Mutations at the interface of a minibinder and a Leptospira antitoxin

The target is the antitoxin component of a toxin-antitoxin system from Leptospira, and the sequence shown may be one domain of it.
Target sequence: MSEEIYERFEFIQESIVIIQTRFEKIKFPDDLINSNDGITILDSIAMRIQAIGDNIKSVVKLDDKFLNKYPDTDWEKIMKMRDVISHHYEGLDHEIIFNICKNKIPELKQSVEFILKLRNGV
Starting binder, the first template: RLLTREERRRVRREVRAALDAGDEERAFEIIEDVFVPAGGEDGFDNAFDLLQRLRAYRRPRAIAGLAARLADLIERNGPDLRLDRMYLREIARR

Predicted complex (target, then binder):
Amino acid sequence: MSEEIYERFEFIQESIVIIQTRFEKIKFPDDLINSNDGITILDSIAMRIQAIGDNIKSVVKLDDKFLNKYPDTDWEKIMKMRDVISHHYEGLDHEIIFNICKNKIPELKQSVEFILKLRNGV
Amino acid sequence: RLLTREERRRVRREVRAALDAGDEERAFEIIEDVFVPAGGEDGFDNAFDLLQRLRAYRRPRAIAGLAARLADLIERNGPDLRLDRMYLREIARR
Repeated sequence: MSEEIYERFEFIQESIVIIQTRFEKIKFPDDLINSNDGITILDSIAMRIQAIGDNIKSVVKLDDKFLNKYPDTDWEKIMKMRDVISHHYEGLDHEIIFNICKNKIPELKQSVEFILKLRNGV
Repeated sequence: RLLTREERRRVRREVRAALDAGDEERAFEIIEDVFVPAGGEDGFDNAFDLLQRLRAYRRPRAIAGLAARLADLIERNGPDLRLDRMYLREIARR
């Protein structure tokens, strides 16, 4: 049970690495919409953000009190990132995706690293 | 390489048409065709996006079956994707 929760955080950690690697080429929000390459990056990052939110929801399903141990992270906001991202790529707000990648993903990375370091103490 | 937005739309339409025809083998061939050339994380993302977008399509058993088959395919071709396979097997459970 807790093994399954930590595997979900490992998946989130890998998804963060993938997002950050893809985001390396992006300097300005409009880089995500100026070219086919930019749009492809935008779509791929959106997929991983959705997967991150889905996996946090799965943690809550497995143990609805687990995230209460880490209150410095706004887990509701992270789950809502999935809901804000459109089911259709045409409706993606590239400025919101840029902000998530620039500001939210580094914060989530630190939280996930902390949780994974404490795995044996729980 | 990652599929472009137009390629993703086309592939989604093709898989839906195959599922509507009851041709689950054709649906999986299409998924395999988006995974195998890229492989790795890009191949997973190409195939996973397709499954993710189809989840609302009202064929949950077919989608679960496709996810299970994709997880098996990745196991043969991508040891670096252990956690991605785990996630696909969760989707494959009803």
Every structure and every effect described here is computed by a prediction model, and none has been confirmed by experiment.

The first mutant is L83A. Binder L83 sits in helix 5 and lies against target E7, E10 and F11. Predicted affinity is higher with alanine, so L83A joins the template. A83 still touches E10 and F11 and now reaches E14, while E7 is released. Nearby, binder Y87 gives up its H-bond to target D54 and contacts target R8. A likely reason is that this spot has little need for leucine's bulk.

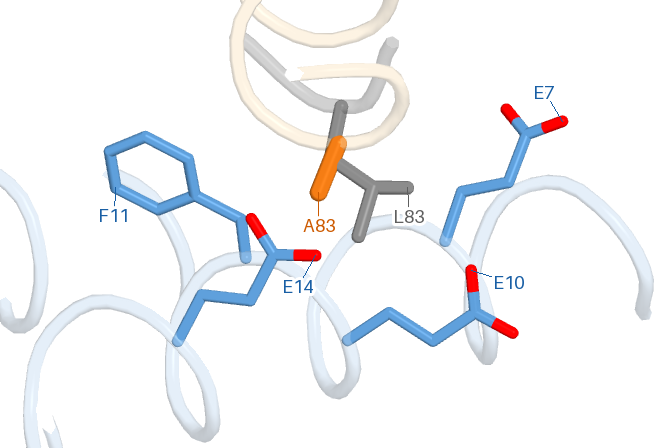
Close-up of L83A, with the old side chain in gray, the new one in orange and target residues E7, E10, F11 and E14 in blue. Each close-up shows one of several predicted models, with close polar atoms joined by dashes; the text counts only contacts that most of the models share.

Next comes R55D+D84V. In the template, R55 in helix 3 forms a salt bridge with target D54. D84 in helix 5 forms one with target R48, although it also sits near the like charge of E14. The double mutant is computed to be strongly unfavorable, and the template stays as it is. The model gives no reliable pose, so new contacts cannot be read. The loss probably reflects charge: D55 would face an acidic residue, and V84 cannot pair with R48. The two effects cannot be separated.

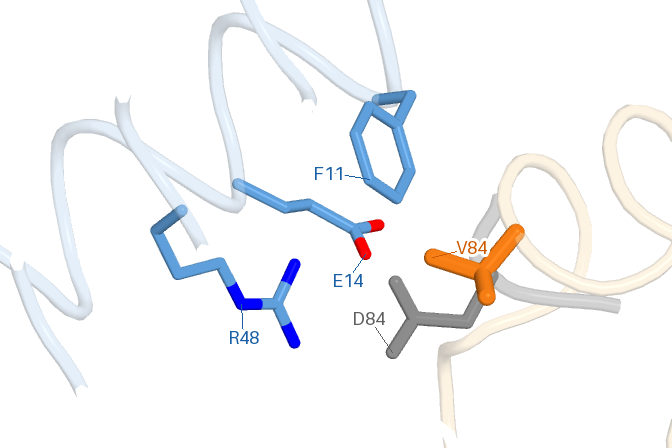
Close-up of D84V, laid onto the earlier design's pose, with target residues F11, E14 and R48.

The mutant T4D+P37E changes a loop residue, T4, that only just reaches target T40, and a helix 2 residue, P37, with no steady target contact. Predicted affinity falls a long way, and neither mutation is kept. Yet D4 gains an H-bond to target N36, and E37 still touches nothing on the target. Elsewhere, binder Y87 and E90 lose their contacts with target R8. The new contact at position 4 does not explain the drop, and the cause remains open.

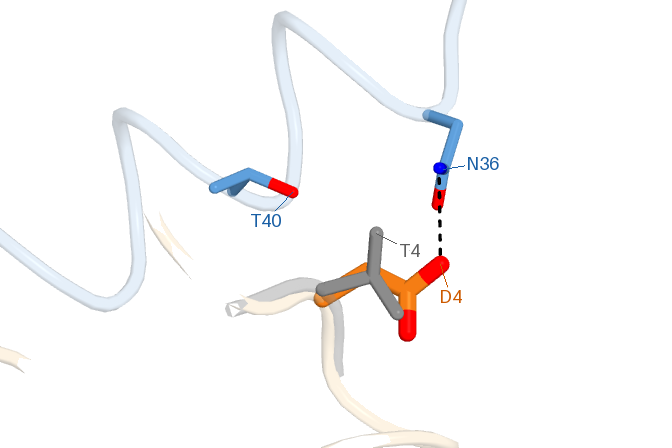
Close-up of T4D, with target residues N36 and T40.

In A83G+Y87K, both mutations fall in helix 5. A83 touches target E10, F11 and E14, while Y87 lies against R8, F11 and N55. The modelled interaction becomes much weaker, and the template is unchanged. Again there is no dependable pose to inspect. One plausible factor is that lysine lacks tyrosine's aromatic ring and brings a positive charge close to R8, but the glycine may contribute too.

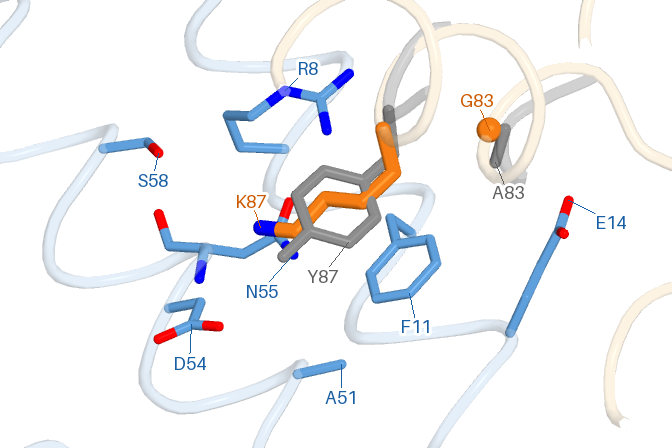
Close-up of Y87K and A83G, laid onto the earlier design's pose, with target residues R8, F11, E14, A51, D54, N55 and S58.

E41L is a single mutation in helix 3, where E41 rests against target I18. The mutant is computed to be unfavorable, and E41 stays. L41 keeps I18 and adds R22, so the local contacts look no poorer. Farther away, however, the salt bridge between binder R55 and target D54 disappears, and binder F44 no longer touches target R48. Those losses may outweigh the local gain.

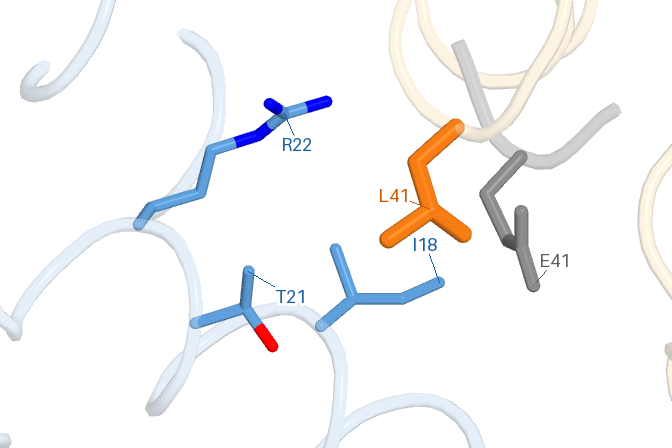
Close-up of E41L, with target residues I18, T21 and R22.

The same position changes in E41R+E90K. E41 touches target I18, and E90 in helix 5 has a salt bridge with target R8 and an H-bond to S58. Predicted affinity is about the same, and the template is retained. R41 forms a salt bridge with target E14, and K90 forms one with target E7. With both charges reversed, the binder seems to exchange one set of partners for another at no clear profit.

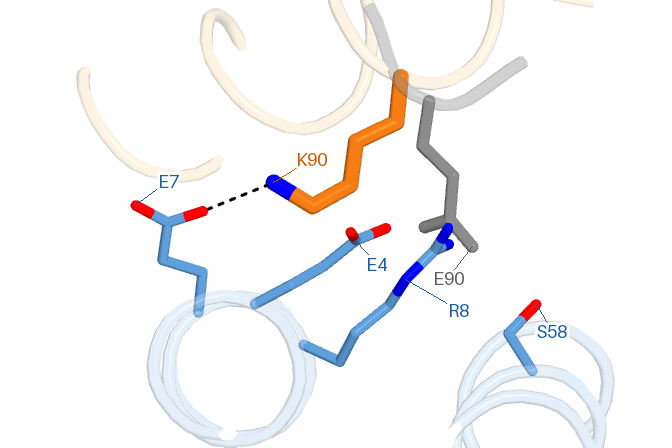
Close-up of E90K, with target residues E4, E7, R8 and S58.

F44Q replaces an aromatic residue in helix 3 that lies against target F11 and R48. Predicted affinity drops sharply, and F44 remains. Q44 has no steady contact with the target. Binder F48 moves into touch with the same two target residues, but this evidently does not compensate in the model. Glutamine is polar and has no ring, which probably makes it a poor partner for F11.

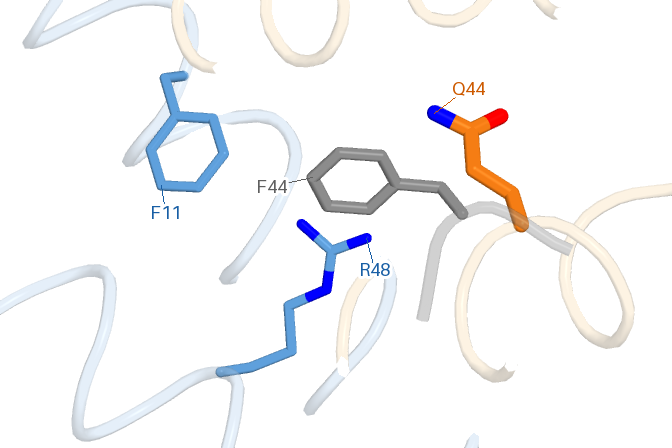
Close-up of F44Q, with target residues F11 and R48.

R9I+M86L pairs a helix 1 mutation with one in helix 5. R9 has no steady target contact in the template, and M86 touches target E7. Here the modelled interaction gets stronger, and both mutations are carried forward. I9 now meets target Y89, L86 keeps E7, and binder Y87 regains its H-bond to target D54. Apolar contact between I9 and the tyrosine may help, though the share due to each mutation is unknown.

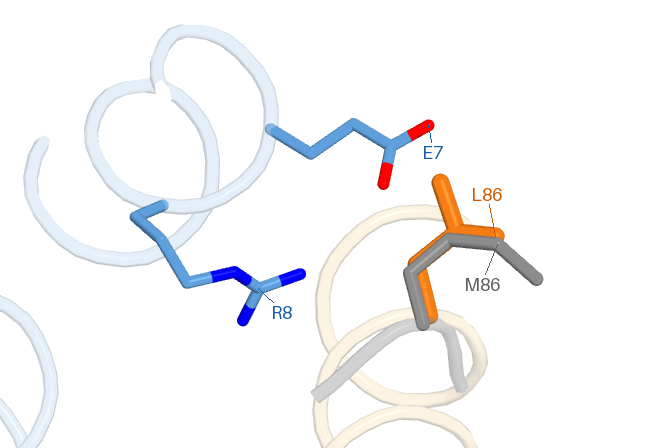
Close-up of M86L, with target residues E7 and R8.

R53V alters a helix 3 residue that lies against target Y89. It is computed to be highly unfavorable, and R53 is kept. V53 has no steady target contact, and binder I9 loses its own contact with Y89. The shorter, uncharged valine probably cannot cover the ground that arginine does.

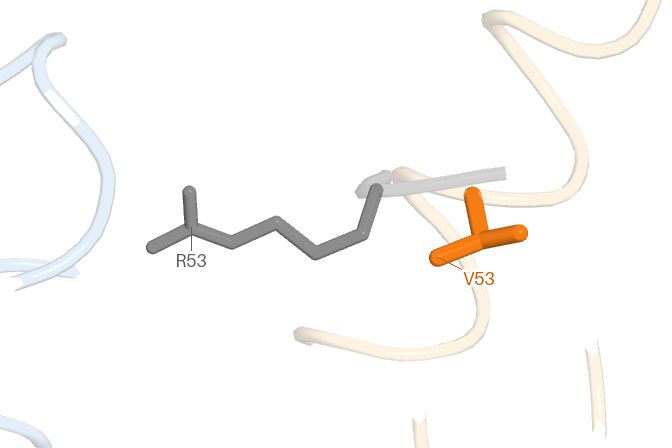
Close-up of R53V, with the old binder laid onto the new pose and no target residue close enough to be drawn.

T4D returns in the mutant T4D+E25D. T4 still comes only marginally close to target T40, and E25 in helix 2 has no steady target contact. This time predicted affinity rises, and both mutations enter the template. D4 again forms an H-bond with target N36, while D25 touches nothing on the target. The polar pairing with N36 may help, but it also appeared in T4D+P37E, which fared badly. The difference must therefore lie in the companion mutation or in the updated template.

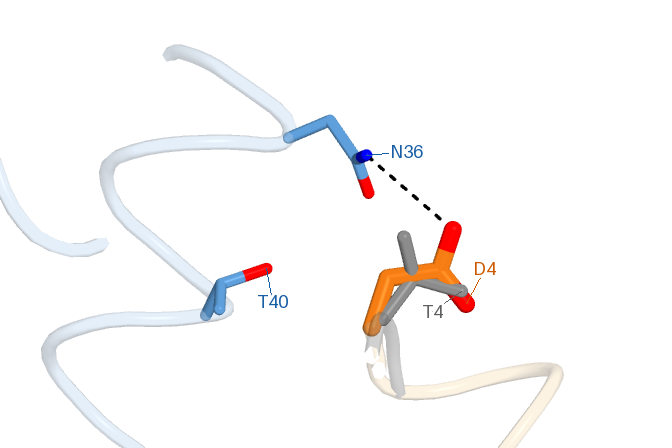
Close-up of T4D, with target residues N36 and T40.

D20A+E41L tests leucine at position 41 again, alongside a helix 1 residue, D20, that has no steady target contact. In this template E41 touches target E14 and I18, sits near E14's like charge and has a salt bridge with R48. Predicted affinity is lower, and the template does not change. L41 keeps only I18, and A20 makes no contact. Losing the charge pair with R48 is a reasonable suspect.

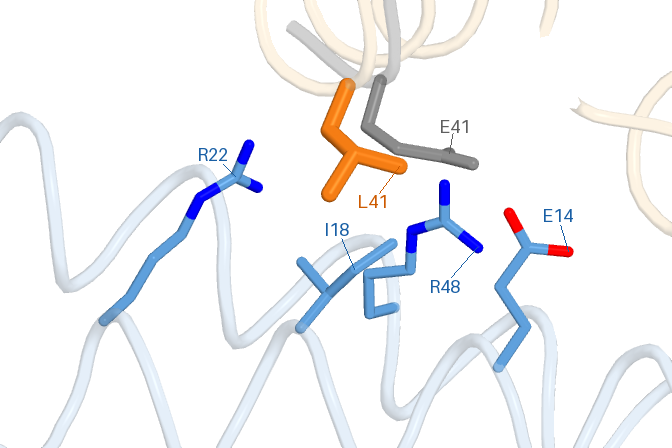
Close-up of E41L, with target residues E14, I18, R22 and R48.

E41F+R53Y puts aromatic residues at two helix 3 positions. E41 has the contacts just described, and R53 now lies only loosely near target Q50, I85, S86 and H87. The double mutant is computed to be favorable and becomes the template. F41 touches E14 and I18, while Y53 has no steady target contact. Phenylalanine suits apolar I18, but leucine touched I18 too and fared worse, so apolar character alone is not the explanation. The contacts do not show which mutation brings the gain.

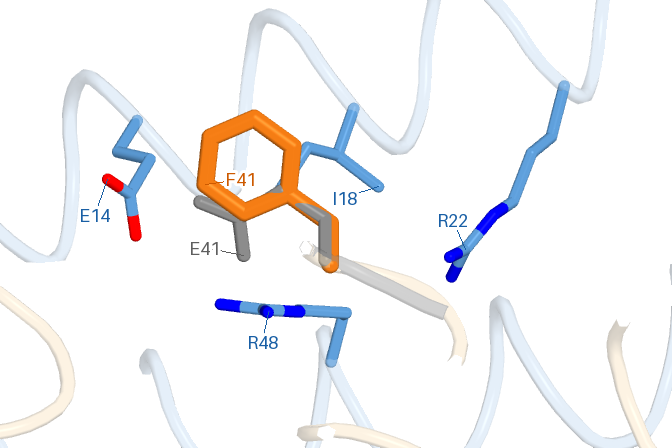
Close-up of E41F, with target residues E14, I18, R22 and R48.

Y53N+A83N changes the new Y53, which has no steady target contact, and A83, which touches target F11. The predicted affinity hardly moves, and the template stands. N53 makes no contact either. N83 touches E10, F11 and E14 and forms an H-bond to E14, but binder F44 loses F11. That loss may cancel what the polar contact adds.

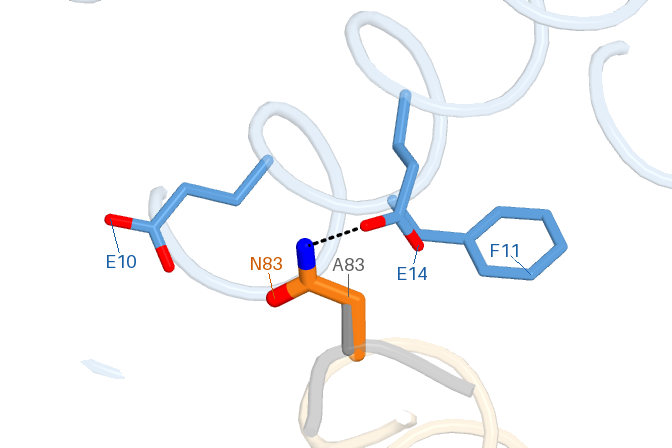
Close-up of A83N, with target residues E10, F11 and E14.

R93E reverses a charge in helix 5, where R93 forms a salt bridge with target E4. The effect is predicted to be negligible, and R93 stays. E93 has no steady target contact, as expected when two acidic residues face each other. This salt bridge seems to count for little in the model.

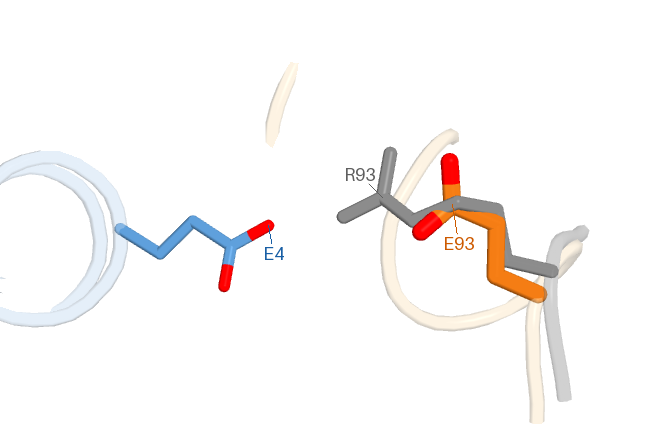
Close-up of R93E, with target residue E4.

Y87L is a single mutation at the helix 5 tyrosine, which touches target R8, F11 and N55. Predicted affinity falls steeply, and Y87 is kept. L87 holds on to F11 alone, although binder E90 picks up a salt bridge with R8. Leucine is apolar enough for F11 but has neither the ring nor the hydroxyl of tyrosine, which probably explains the narrower reach.

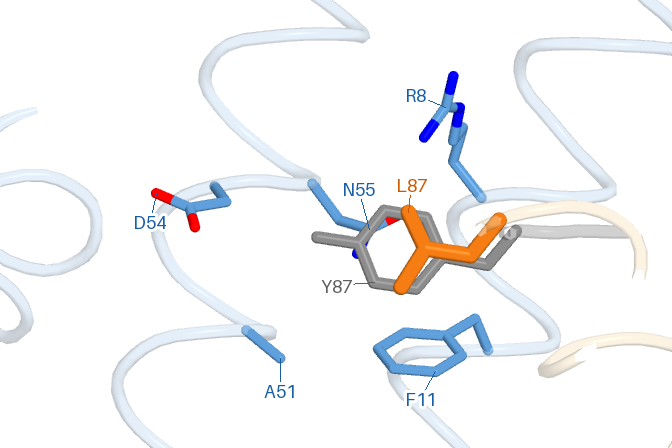
Close-up of Y87L, with target residues R8, F11, A51, D54 and N55.

Q52L+D80N changes Q52 in helix 3, at the margin of target Q50 and D54, and D80 in a loop, at the margin of target E14. No real change is predicted, and the template remains. L52 now touches M47 and Q50, while N80 has no steady contact. The apolar contact with M47 brings no visible benefit.

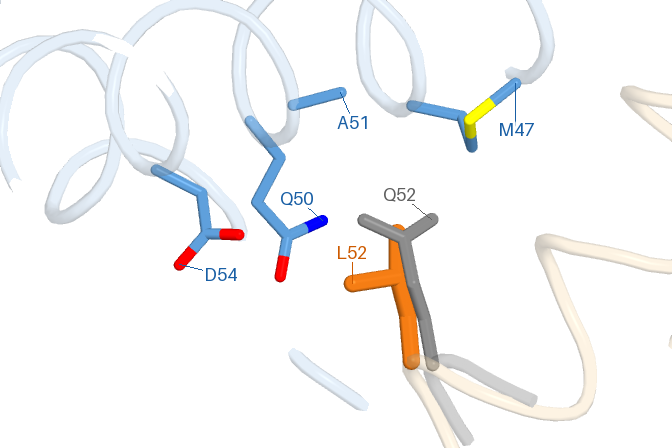
Close-up of Q52L, with target residues M47, Q50, A51 and D54.

R5F+D45Y removes two charged residues. R5 in helix 1 touches target I39 and has a salt bridge with D43. D45 in helix 3 has salt bridges with R22 and R48 and touches M47. The modelled interaction is far weaker, and neither mutation is adopted. No trustworthy pose results. Neither aromatic replacement can restore the lost charge pairs, a likely cause, though the two mutations are not tested apart.

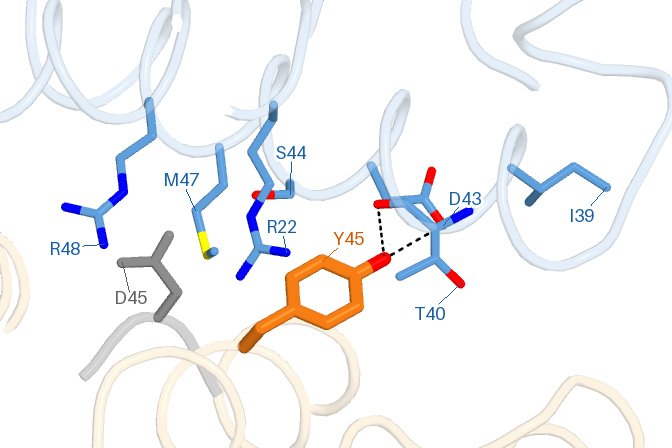
Close-up of D45Y, with target residues R22, I39, T40, D43, S44, M47 and R48.

The best design overall is the template formed by E41F+R53Y. It carries L83A, R9I, M86L, T4D, E25D, E41F and R53Y, and its predicted affinity is far higher than that of the starting binder.
Final binder: RLLDREERIRVRREVRAALDAGDEDRAFEIIEDVFVPAGGFDGFDNAFDLLQYLRAYRRPRAIAGLAARLADLIERNGPDLRADRLYLREIARR

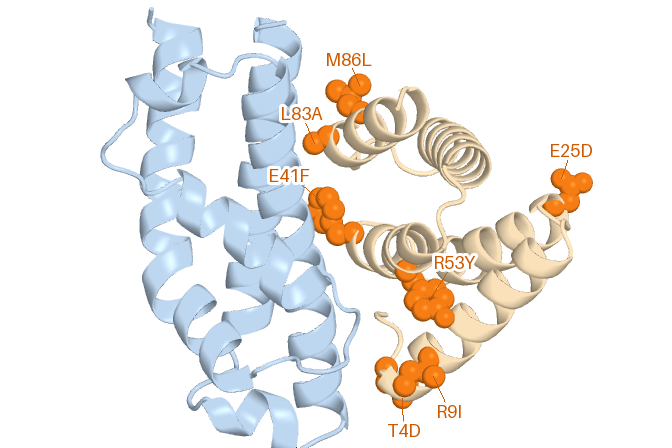
The whole final complex, with the target in pale blue, the binder in pale orange and the side chains that differ from the start as orange spheres.

What does this target want from a binder? The predictions most clearly favor aromatic side chains at positions 44 and 87, around target F11. Glutamine at 44 and leucine at 87 each cost a great deal on their own, and lysine at 87 fared just as badly alongside A83G.

Charge matching comes next. The predictions favor basic R5 and R55 opposite target D43 and D54, and acidic D45 and D84 opposite the target's arginines. The evidence is softer here, because these residues were changed only in pairs. Nor does every salt bridge matter: R93 can be reversed with little predicted effect.

Position 83 favors a small side chain, with alanine better than leucine. Asparagine looks tolerable there, though it was tried only with Y53N. At position 41, phenylalanine is favored in combination with R53Y, whereas leucine is unfavorable both alone and with D20A. Position 53 should not be valine, but its best residue is unsettled. Aspartate at position 4 can reach N36, yet its value appears to depend on what accompanies it.

The predictions therefore advise against trading the key aromatics for polar or merely greasy side chains, against removing several charge partners at once, and against judging a mutation by its new contacts alone.